Substitutions in a nanobody directed at DNA-3-methyladenine glycosylase II

The target was bacterial DNA-3-methyladenine glycosylase II, a repair enzyme that removes alkylated bases from DNA. The site combined loops near its amino terminus with a largely helical surface bearing both hydrophobic and charged side chains.

Target sequence: MTEQNFPLYEEAVSVLKRRDKKLAWLIERVGPLSHTDLKDDFRFFIEQVIGQMLSIQAADVMTGRLSDLCRGEMTAGAICSLSVYELKKTGISLRKAECIREIAFMVETGSLDFGKLKELSDAEIIKSLTAIKGIGNWTAKMYLYKINRPDVLPYEDATFLAAYKWLYRTRNVKPEAVKRRCRKWSPYSSVAAMYLYAAFDRKLIATESPKLKDL

Starting nanobody sequence: EVQLVESGGGVVQPGGSLRLSCAASGFTVRDNAMYWYRQAAGIERELIASISSDGSTKYVDSVKGRFTISRDNSENTMYLQMNSLRAEDTGLYYCAAHVRSAGSRLGLKYLYWGQGTLVTVSS

This is the structural model for those sequences.
């Protein structure tokens, strides 16, 4: 199986490199990126809720236990048939268990329909998802990345901002300042953001980024 | 730690055969897309063969029917069988893999490279 690149990836990289010399350097340093297409929207949200404020290892253990309770098929119907207390036995907090059950209920009743949701604008999707107690802007934006929305700027996210501060050698991370600097990424902000996440993941932010004059 | 180590390069006459190996550590070859690239002198690296995580394979036209990519999951090793070699196949051969970082919140996959193995086809 060939890994799927983000739609219009080559165009996005070409445009971003022309518009932002520091990002161009980062794109060359990191090289090609890819991600796996989202296969199961419901499972994505369950995993995101479980993983909040946890190590990846702890989240994986809890997700595995929940999958076992669902007999290997983590469906909305299966989750709806579990009590909050059964969910808690996996190590999932009460708050997370309530959130997971609410999402499952919304899917089962049709009040959350991922097909119809994808027909909305990014802003409308974020508003709809963040109306769910326990789903914040970061989780909504991560979903947008996984459904290949091209122009998503995660200006609230601490990991993104750590890489942003490192790349642009700035301490000013107020939303307005970040939005102003990153306006030149549009309509390809998602690819740009992925490269900043890559800088964090590859531990490049522990090194010194180049000064603009040296590029 | 992800590592890729190529071996099996050497000198061979036109029409001959070689098998390249790419020993992987830090991930499993069964679960990840892997690639062979080659670099001739003065030219950028070119992708020549790929094997996806589901085992499907793709080749560039210049090597189709002559080269076969495969993997041995028990040895955690990818191979490139090269037959009917031509002078134009001379170059430095790299294996590469897209490997998901365990810590990536987005599930991003990064391309990792071996150091390359030299193949020389000369009469």
């Amino acid at each position: 199986m060939t890994e799927q690149n983000f739609p219009l990836y080559e165009e996005a990289v070409s445009v971003l490199k022309r518009r932002d010399k520091k990002l161009a350097w980062l794109i060359e340093r990191v090289g090609p990126l890819s991600h796996t297409d989202l296969k199961d929207d419901f499972r994505f949200f369950i995993e995101q809720v479980i993983g909040q404020m946890l190590s990846i290892q702890a989240a994986d253990v809890m997700t595995g236990r929940l999958s076992d309770l669902c007999r290997g098929e983590m469906t909305a119907g299966a989750i709806c048939s579990l009590s909050v207390y059964e969910l808690k036995k996996t190590g999932i907090s009460l708050r997370k268990a309530e959130c997971i059950r609410e999402i499952a209920f919304m899917v089962e009743t049709g009040s959350l329909d991922f097909g119809k949701l994808k027909e909305l604008s990014d802003a409308e999707i974020i508003k709809s998802l963040t109306a769910i107690k326990g789903i914040g802007n970061w989780t909504a934006k991560m979903y947008l990345y996984k459904i290949n929305r091209p122009d998503v700027l995660p200006y609230e996210d601490a990991t993104f901002l750590a890489a942003y501060k490192w790349l642009y050698r700035t301490r000013n991370v107020k939303p307005e300042a970040v939005k102003r600097r990153c306006r030149k990424w549009s309509p390809y902000s998602s690819v740009a953001a992925m490269y900043l996440y890559a800088a964090f993941d590859r531990k490049l932010i522990a090194t010194e980024s180049p000064k603009l004059k040296d590029l | 730690e992800v590592q890729l180590v190529e071996s099996g390069g050497g000198v061979v006459q036109p029409g001959g055969s070689l098998r390249l190996s790419c020993a992987a550590s830090g991930f499993t070859v069964r679960d990840n897309a892997m690639y062979w690239y080659r670099q001739a002198a003065g030219i950028e690296r070119e992708l020549i063969a790929s094997i996806s995580s589901d085992g499907s394979t793709k080749y560039v036209d210049s090597v189709k029917g002559r080269f076969t990519i495969s993997r041995d999951n028990s040895e955690n090793t990818m191979y490139l069988q090269m037959n009917s070699l031509r002078a134009e196949d001379t170059g430095l051969y790299y294996c590469a893999a897209h490997v998901r970082s365990a810590g990536s919140r987005l599930g991003l996959k990064y391309l990792y490279w071996g150091q390359g193995t030299l193949v020389t086809v000369s009469s």

Residues were numbered sequentially along each chain, not by an antibody scheme. The 123-residue binder initially met the target through CDR3, and each variant was compared with the template, the best design up to that point. All structures and outcomes were computed rather than measured, and real binding may differ.

The Ser50Thr/Gly107Trp variant was predicted to bind more tightly than the starting template. In CDR3, Gly107 had only grazed target His35, whereas tryptophan lay against target Phe44, Gln48, Met142 and Lys146 and formed a main-chain hydrogen bond with Thr36. In CDR2, Ser50 had no persistent contact, and threonine merely brushed target Met1. Burial of the large indole was the likelier cause, although neither substitution was tested alone. Both were carried forward.

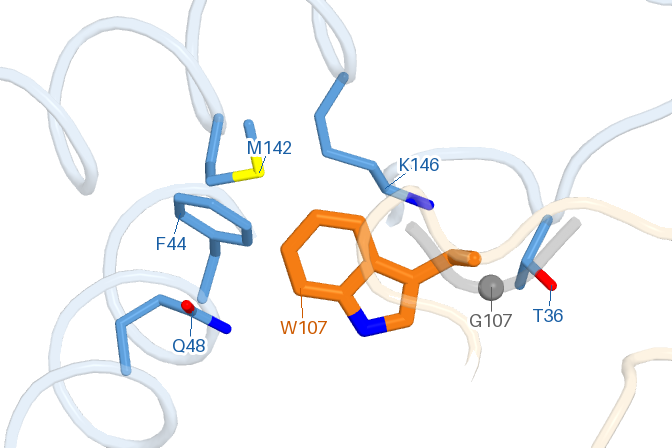
Gly107Trp is shown with the old residue in gray, the new in orange, and target Thr36, Phe44, Gln48, Met142 and Lys146 in blue. Dashes in these pictures mark polar contacts in a single prediction; the text follows the consensus of the predictions, so the two can differ.

Carrying Trp107Gly/Lys109Tyr, the binder formed a far weaker predicted interaction than the template and could not be placed reliably. The indole was gone, and tyrosine replaced a CDR3 lysine that had paired backbones with target Ser34. Lost tryptophan packing probably contributed, but the tyrosine may also have done harm.

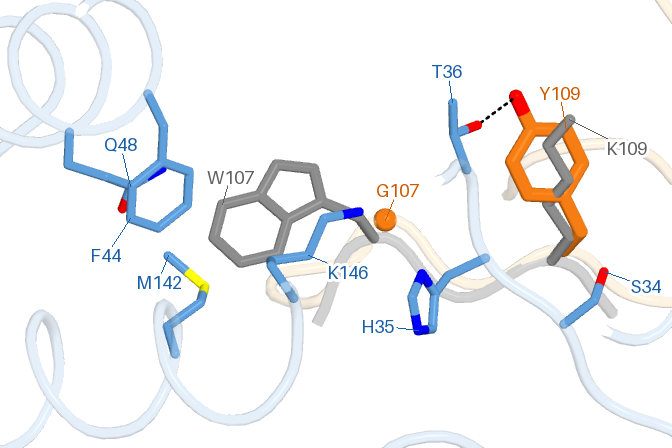
Trp107Gly/Lys109Tyr is shown with target Ser34, Phe44, Gln48, Met142 and Lys146.

For Ser104Ile/Leu106Val, predicted affinity was far lower than the template's, and no dependable binding geometry emerged. In CDR3, Ser104 had hydrogen-bonded to target Asp201, while Leu106 had nestled among target Met142, Tyr145, Met194 and Tyr197. Isoleucine lacks a hydroxyl and valine has a shorter reach than leucine, so either could have been responsible.

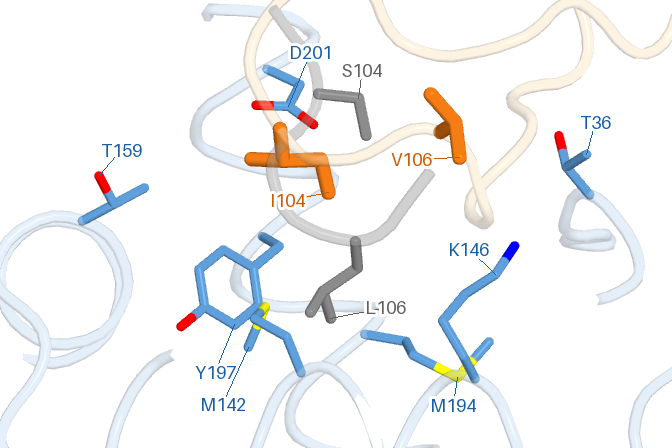
Ser104Ile/Leu106Val is laid onto the template's pose beside target Met142, Met194, Tyr197 and Asp201.

The His98Trp variant was expected to bind about as tightly as the template. This CDR3 histidine had touched target Pro32 and Ser34 and hydrogen-bonded to the Pro32 backbone. Tryptophan extended the packing to target Glu3 and Leu33 but gave up that bond, and binder Ser53 lost its bonds to Glu3. Gains and losses may have cancelled, and the template was retained.

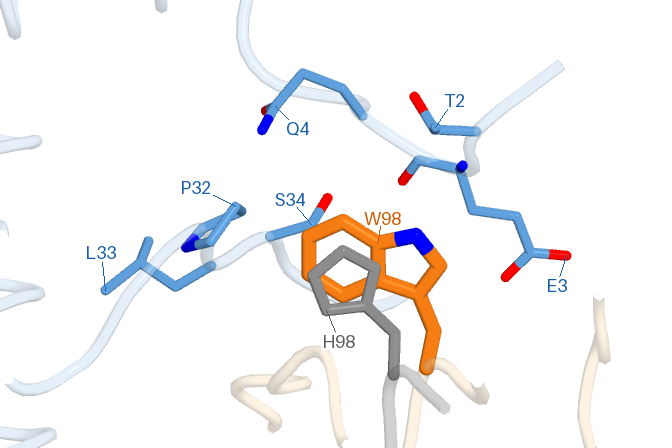
His98Trp is shown with target Glu3, Pro32, Leu33 and Ser34.

With Tyr110Gly, the modelled interaction was far weaker than the template's, and the binder's placement became uncertain. The CDR3 tyrosine had rested against target Leu33, Ala198, Asp201 and Arg202 and hydrogen-bonded to Asp201. Glycine presumably left that space empty and loosened the loop.

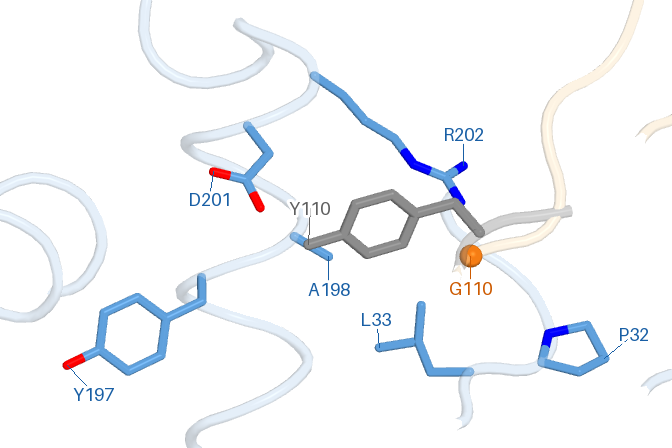
Tyr110Gly is shown with target Leu33, Ala198, Asp201 and Arg202.

For His98Trp/Tyr110Phe, computed affinity was similar to the template's. Trp98 spread across target Met1, Glu3 and Pro32 to Ser34 and bonded to the Thr2 backbone. Phe110 lost contact with target Asp201 but kept the tyrosine's other neighbors and added Val30. A ring without the hydroxyl apparently sufficed in this background, though the pair was not adopted.

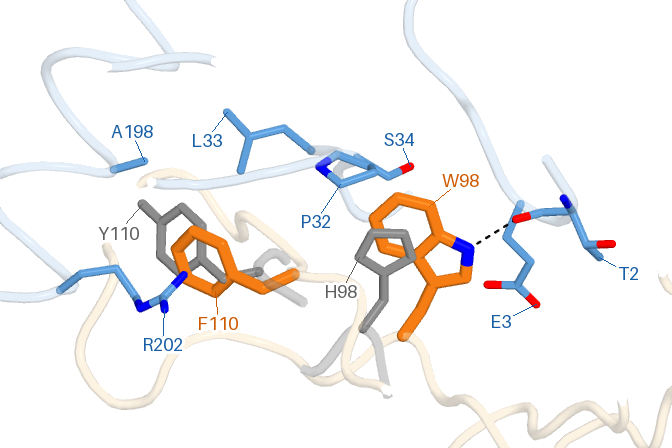
His98Trp/Tyr110Phe is shown with target Thr2, Glu3, Leu33, Ala198 and Arg202.

The Arg105Phe variant was predicted to bind more weakly than the template. In CDR3, Arg105 had formed a salt bridge with target Asp157 while lying along Trp138, Thr159 and Tyr197. No trustworthy complex was obtained with phenylalanine, which might suit the aromatic neighbors but cannot pair with a carboxylate.

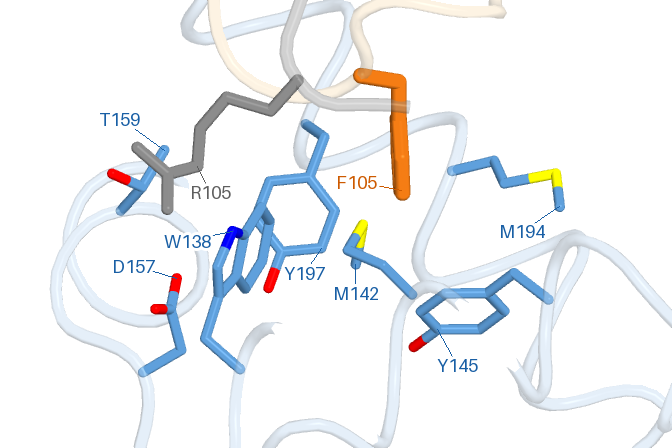
Arg105Phe is shown with target Trp138, Asp157, Thr159 and Tyr197.

Carrying Arg105Tyr, the binder also had a weaker predicted interaction than the template, again without a well-defined complex. A hydroxyl did not rescue the ring, suggesting that the position needed arginine's charge or flexible reach.

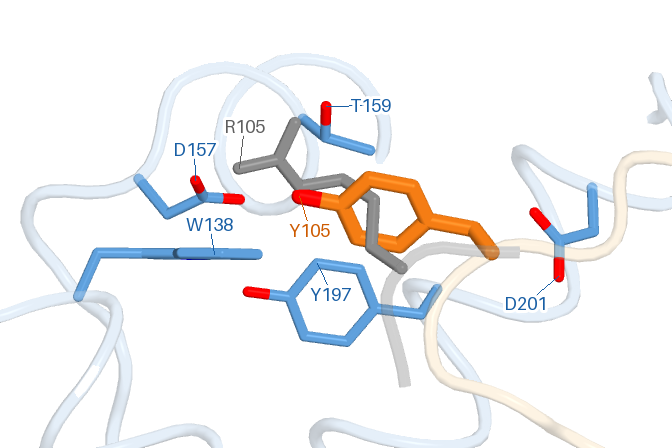
Arg105Tyr is shown with target Trp138, Asp157, Thr159 and Tyr197.

For Ser101Pro, predicted affinity was higher than the template's. The CDR3 serine had made no lasting contact, whereas proline leaned on target Asp201. Binder Ser104 exchanged its hydrogen bond to Asp201 for packing, and Leu106 and Trp107 reached target Trp138 and His35, respectively. Proline restricts the backbone and may have steadied a favorable loop shape. This variant became the template.

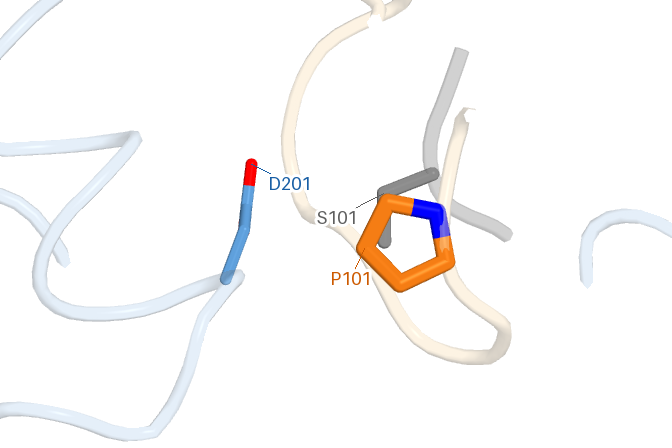
Ser101Pro is shown with target Asp201.

The Lys109Asn/Tyr110Ile variant was expected to bind far more weakly than the new template. Asn109 preserved the main-chain bond to target Ser34. Ile110 still met target Ala198 and Arg202 but no longer reached Leu33 or Asp201. The contacts pointed toward the missing phenol ring, without excluding a cost from asparagine.

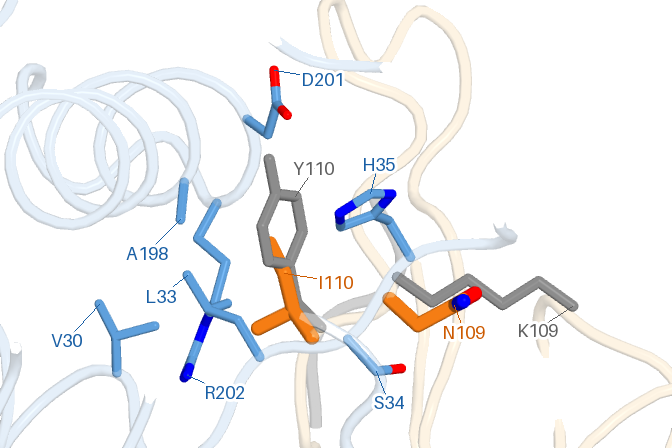
Lys109Asn/Tyr110Ile is shown with target Leu33, Ser34, Ala198, Asp201 and Arg202.

With His98Trp/Tyr110Phe now added alongside Pro101, the modelled interaction was far weaker than the template's. Trp98 covered target Glu3 and Pro32 to Ser34 without histidine's bond to Pro32. Phe110 lost the hydrogen bond to target Asp201, and binder Pro101 and Ser104 stopped packing there, although Ser104 regained its bond. Since the same pair had been neutral earlier, the proline-containing loop was perhaps less tolerant of changes around Asp201.

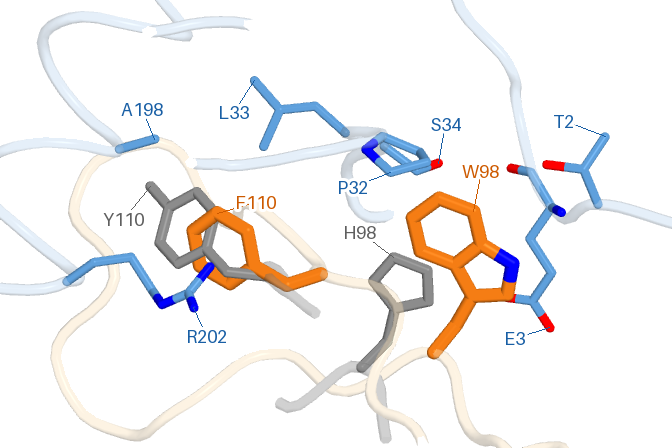
His98Trp/Tyr110Phe is shown with target Glu3, Pro32, Ser34, Ala198 and Arg202.

For Ala33Arg, computed affinity was close to the template's. The CDR1 alanine had sat against target Glu3, while arginine only skimmed Thr2 and Glu3. No salt bridge formed despite the nearby acid, and alanine was kept.

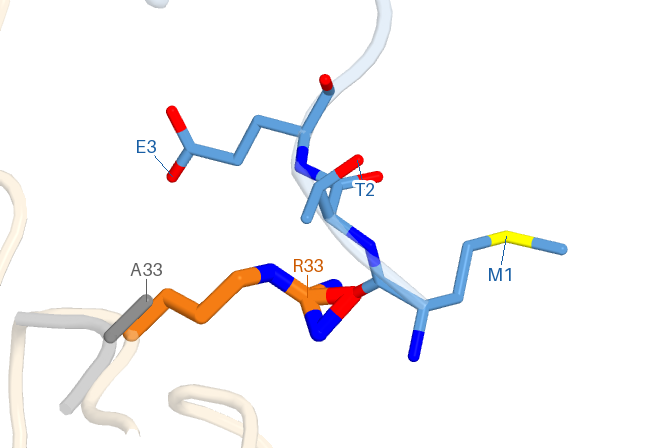
Ala33Arg is shown with target Met1, Thr2 and Glu3.

The Arg100Ile variant was predicted to bind far more weakly than the template. In CDR3, Arg100 had reached target Ile56, but the shorter, branched isoleucine found no stable partner. Binder His98 also lost its bond to target Pro32. The Ile56 contact alone hardly explained so large an effect, which may have involved loop shape.

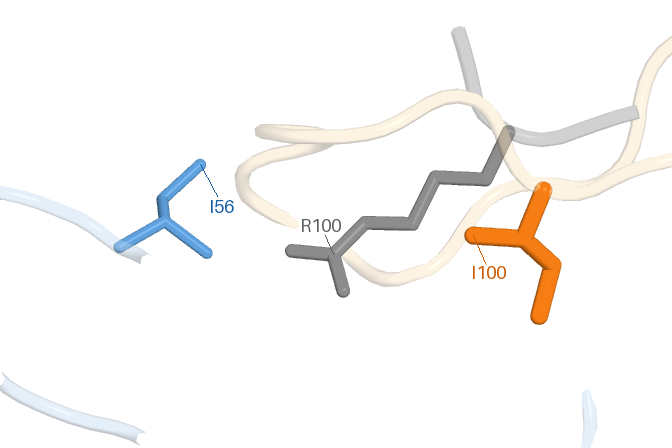
Arg100Ile is shown with target Ile56.

Carrying Tyr35Thr, the binder made a weaker predicted interaction than the template. The CDR1 tyrosine had touched target Thr2, and threonine fell short of it. Binder Ala33 and Leu47 also parted from target Glu3 and Met1, so the ring may have helped support the neighboring contacts.

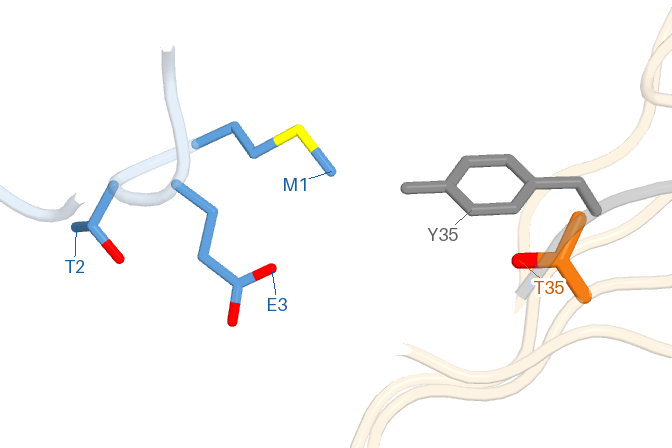
Tyr35Thr is shown with target Met1, Thr2 and Glu3.

For His98Trp alone on the Pro101 template, predicted affinity was higher. Histidine had contacted target Thr2 and Ser34 and bonded to the Pro32 backbone. The broader indole covered target Glu3, Pro32, Leu33 and Ser34 and hydrogen-bonded to Glu3, a bond absent when this substitution had been neutral and a possible source of the gain. The result also implicated Tyr110Phe in the decline of the double variant on this template. Trp98 was carried forward.

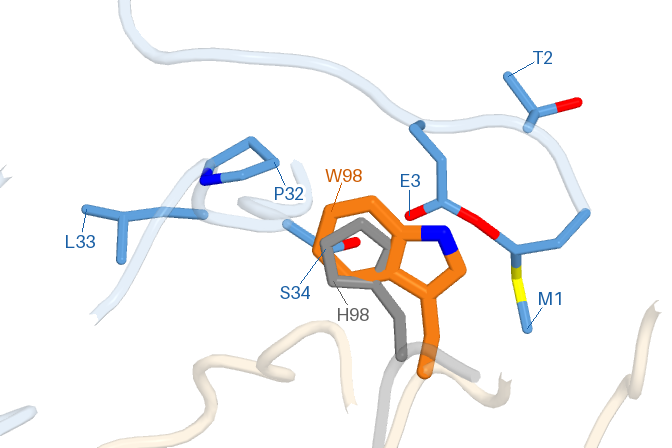
His98Trp is shown with target Thr2, Glu3, Pro32, Leu33 and Ser34.

The Leu108Asp/Tyr110Leu variant was expected to bind far more weakly than the template. In CDR3, Asp108 traded leucine's packing against target His35 and Met194 for a hydrogen bond to Thr36, while Leu110 lost target Leu33 and the bond to Asp201. The binder shifted, breaking the salt bridge from Arg105 to target Asp157. Both a charge in a hydrophobic position and the missing ring were plausible causes.

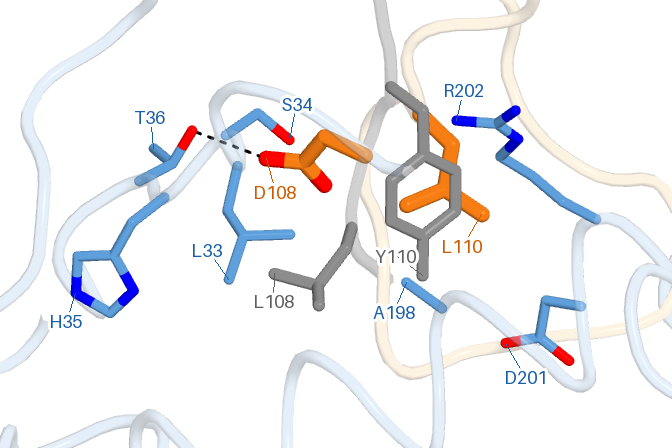
Leu108Asp/Tyr110Leu is shown with target Leu33, His35, Thr36 and Asp201.

With Leu106Tyr/Tyr112Glu, the computed interaction was far weaker than the template's. Tyr106 kept leucine's contacts with target Trp138, Met142 and Tyr197 and added a hydrogen bond to Thr159. At the end of CDR3, Glu112 replaced tyrosine's packing against target Arg202 with a salt bridge. Yet the binder moved and Arg105 lost target Asp157, possibly because the bulkier Tyr106 crowded it, though the substitutions were not separated.

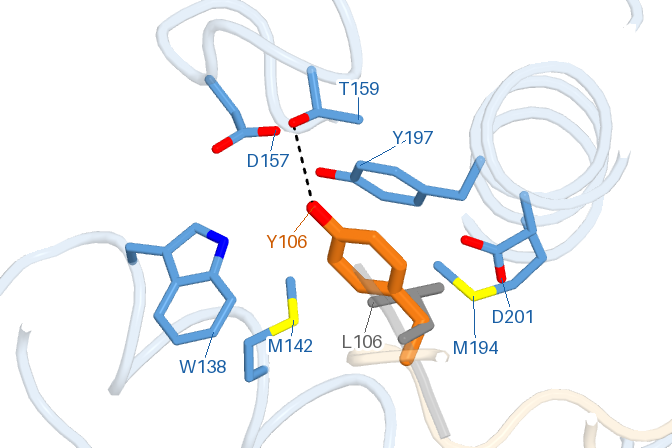
Leu106Tyr is shown with target Trp138, Met142, Asp157, Thr159 and Tyr197.

For Tyr110His, predicted affinity was lower than the template's. Histidine retained tyrosine's packing partners and hydrogen-bonded to both target Asp201 and Arg202, so local contacts did not explain the decline. Binder Arg105, however, lost target Trp138 and Asp157, suggesting that the smaller ring seated the loop differently.

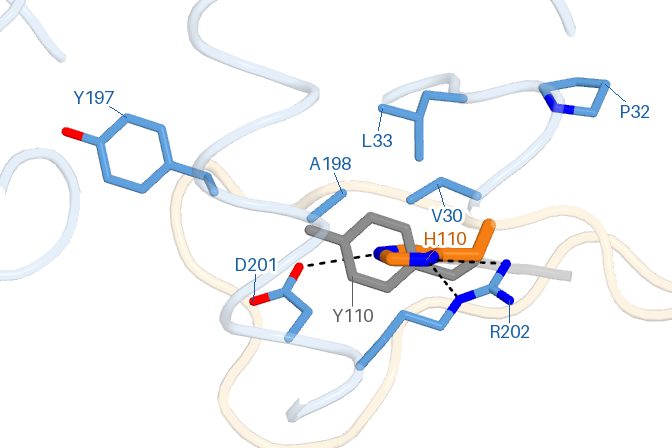
Tyr110His is shown with target Leu33, Ala198, Asp201 and Arg202.

The best design of the series carried Ser50Thr/His98Trp/Ser101Pro/Gly107Trp. It was predicted to bind far more tightly than the starting nanobody, through a confidently modelled interface.

Final sequence: EVQLVESGGGVVQPGGSLRLSCAASGFTVRDNAMYWYRQAAGIERELIATISSDGSTKYVDSVKGRFTISRDNSENTMYLQMNSLRAEDTGLYYCAAWVRPAGSRLWLKYLYWGQGTLVTVSS

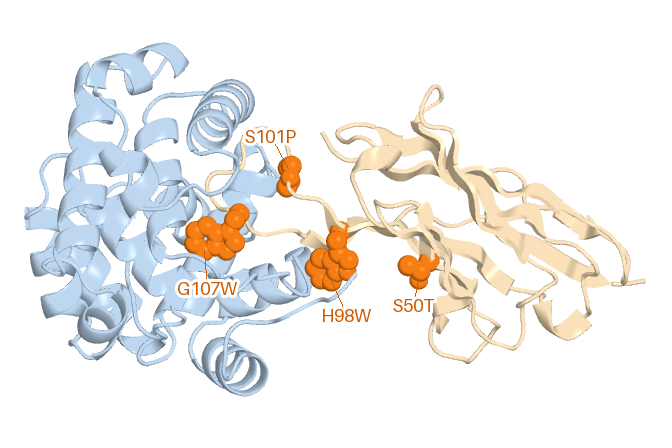
The whole final complex is shown with the target in pale blue, the binder in pale orange, and side chains differing from the start as orange spheres.

Overall, the predictions favored an interface carried by CDR3, with large side chains on a proline-containing loop. They preferred tryptophan at binder position 98 against target Glu3 and Pro32 to Ser34, provided Pro101 was present, and tryptophan at 107, introduced together with Thr50, against target Met142 and Lys146. Arginine suited position 105, opposite target Asp157, and position 100, beside target Ile56. Position 110 was best served by tyrosine, whose ring packed between target Leu33 and Arg202 and whose hydroxyl could bond to Asp201. Leucines at 106 and 108 appeared to fit the hydrophobic helical surface, although that evidence came only from paired substitutions.

The predictions disfavored aromatic replacements for binder Arg105, isoleucine at 100, threonine in place of Tyr35, and smaller residues at 110, including phenylalanine once Pro101 was in place. New polar contacts did not compensate in variants that lost the salt bridge to target Asp157.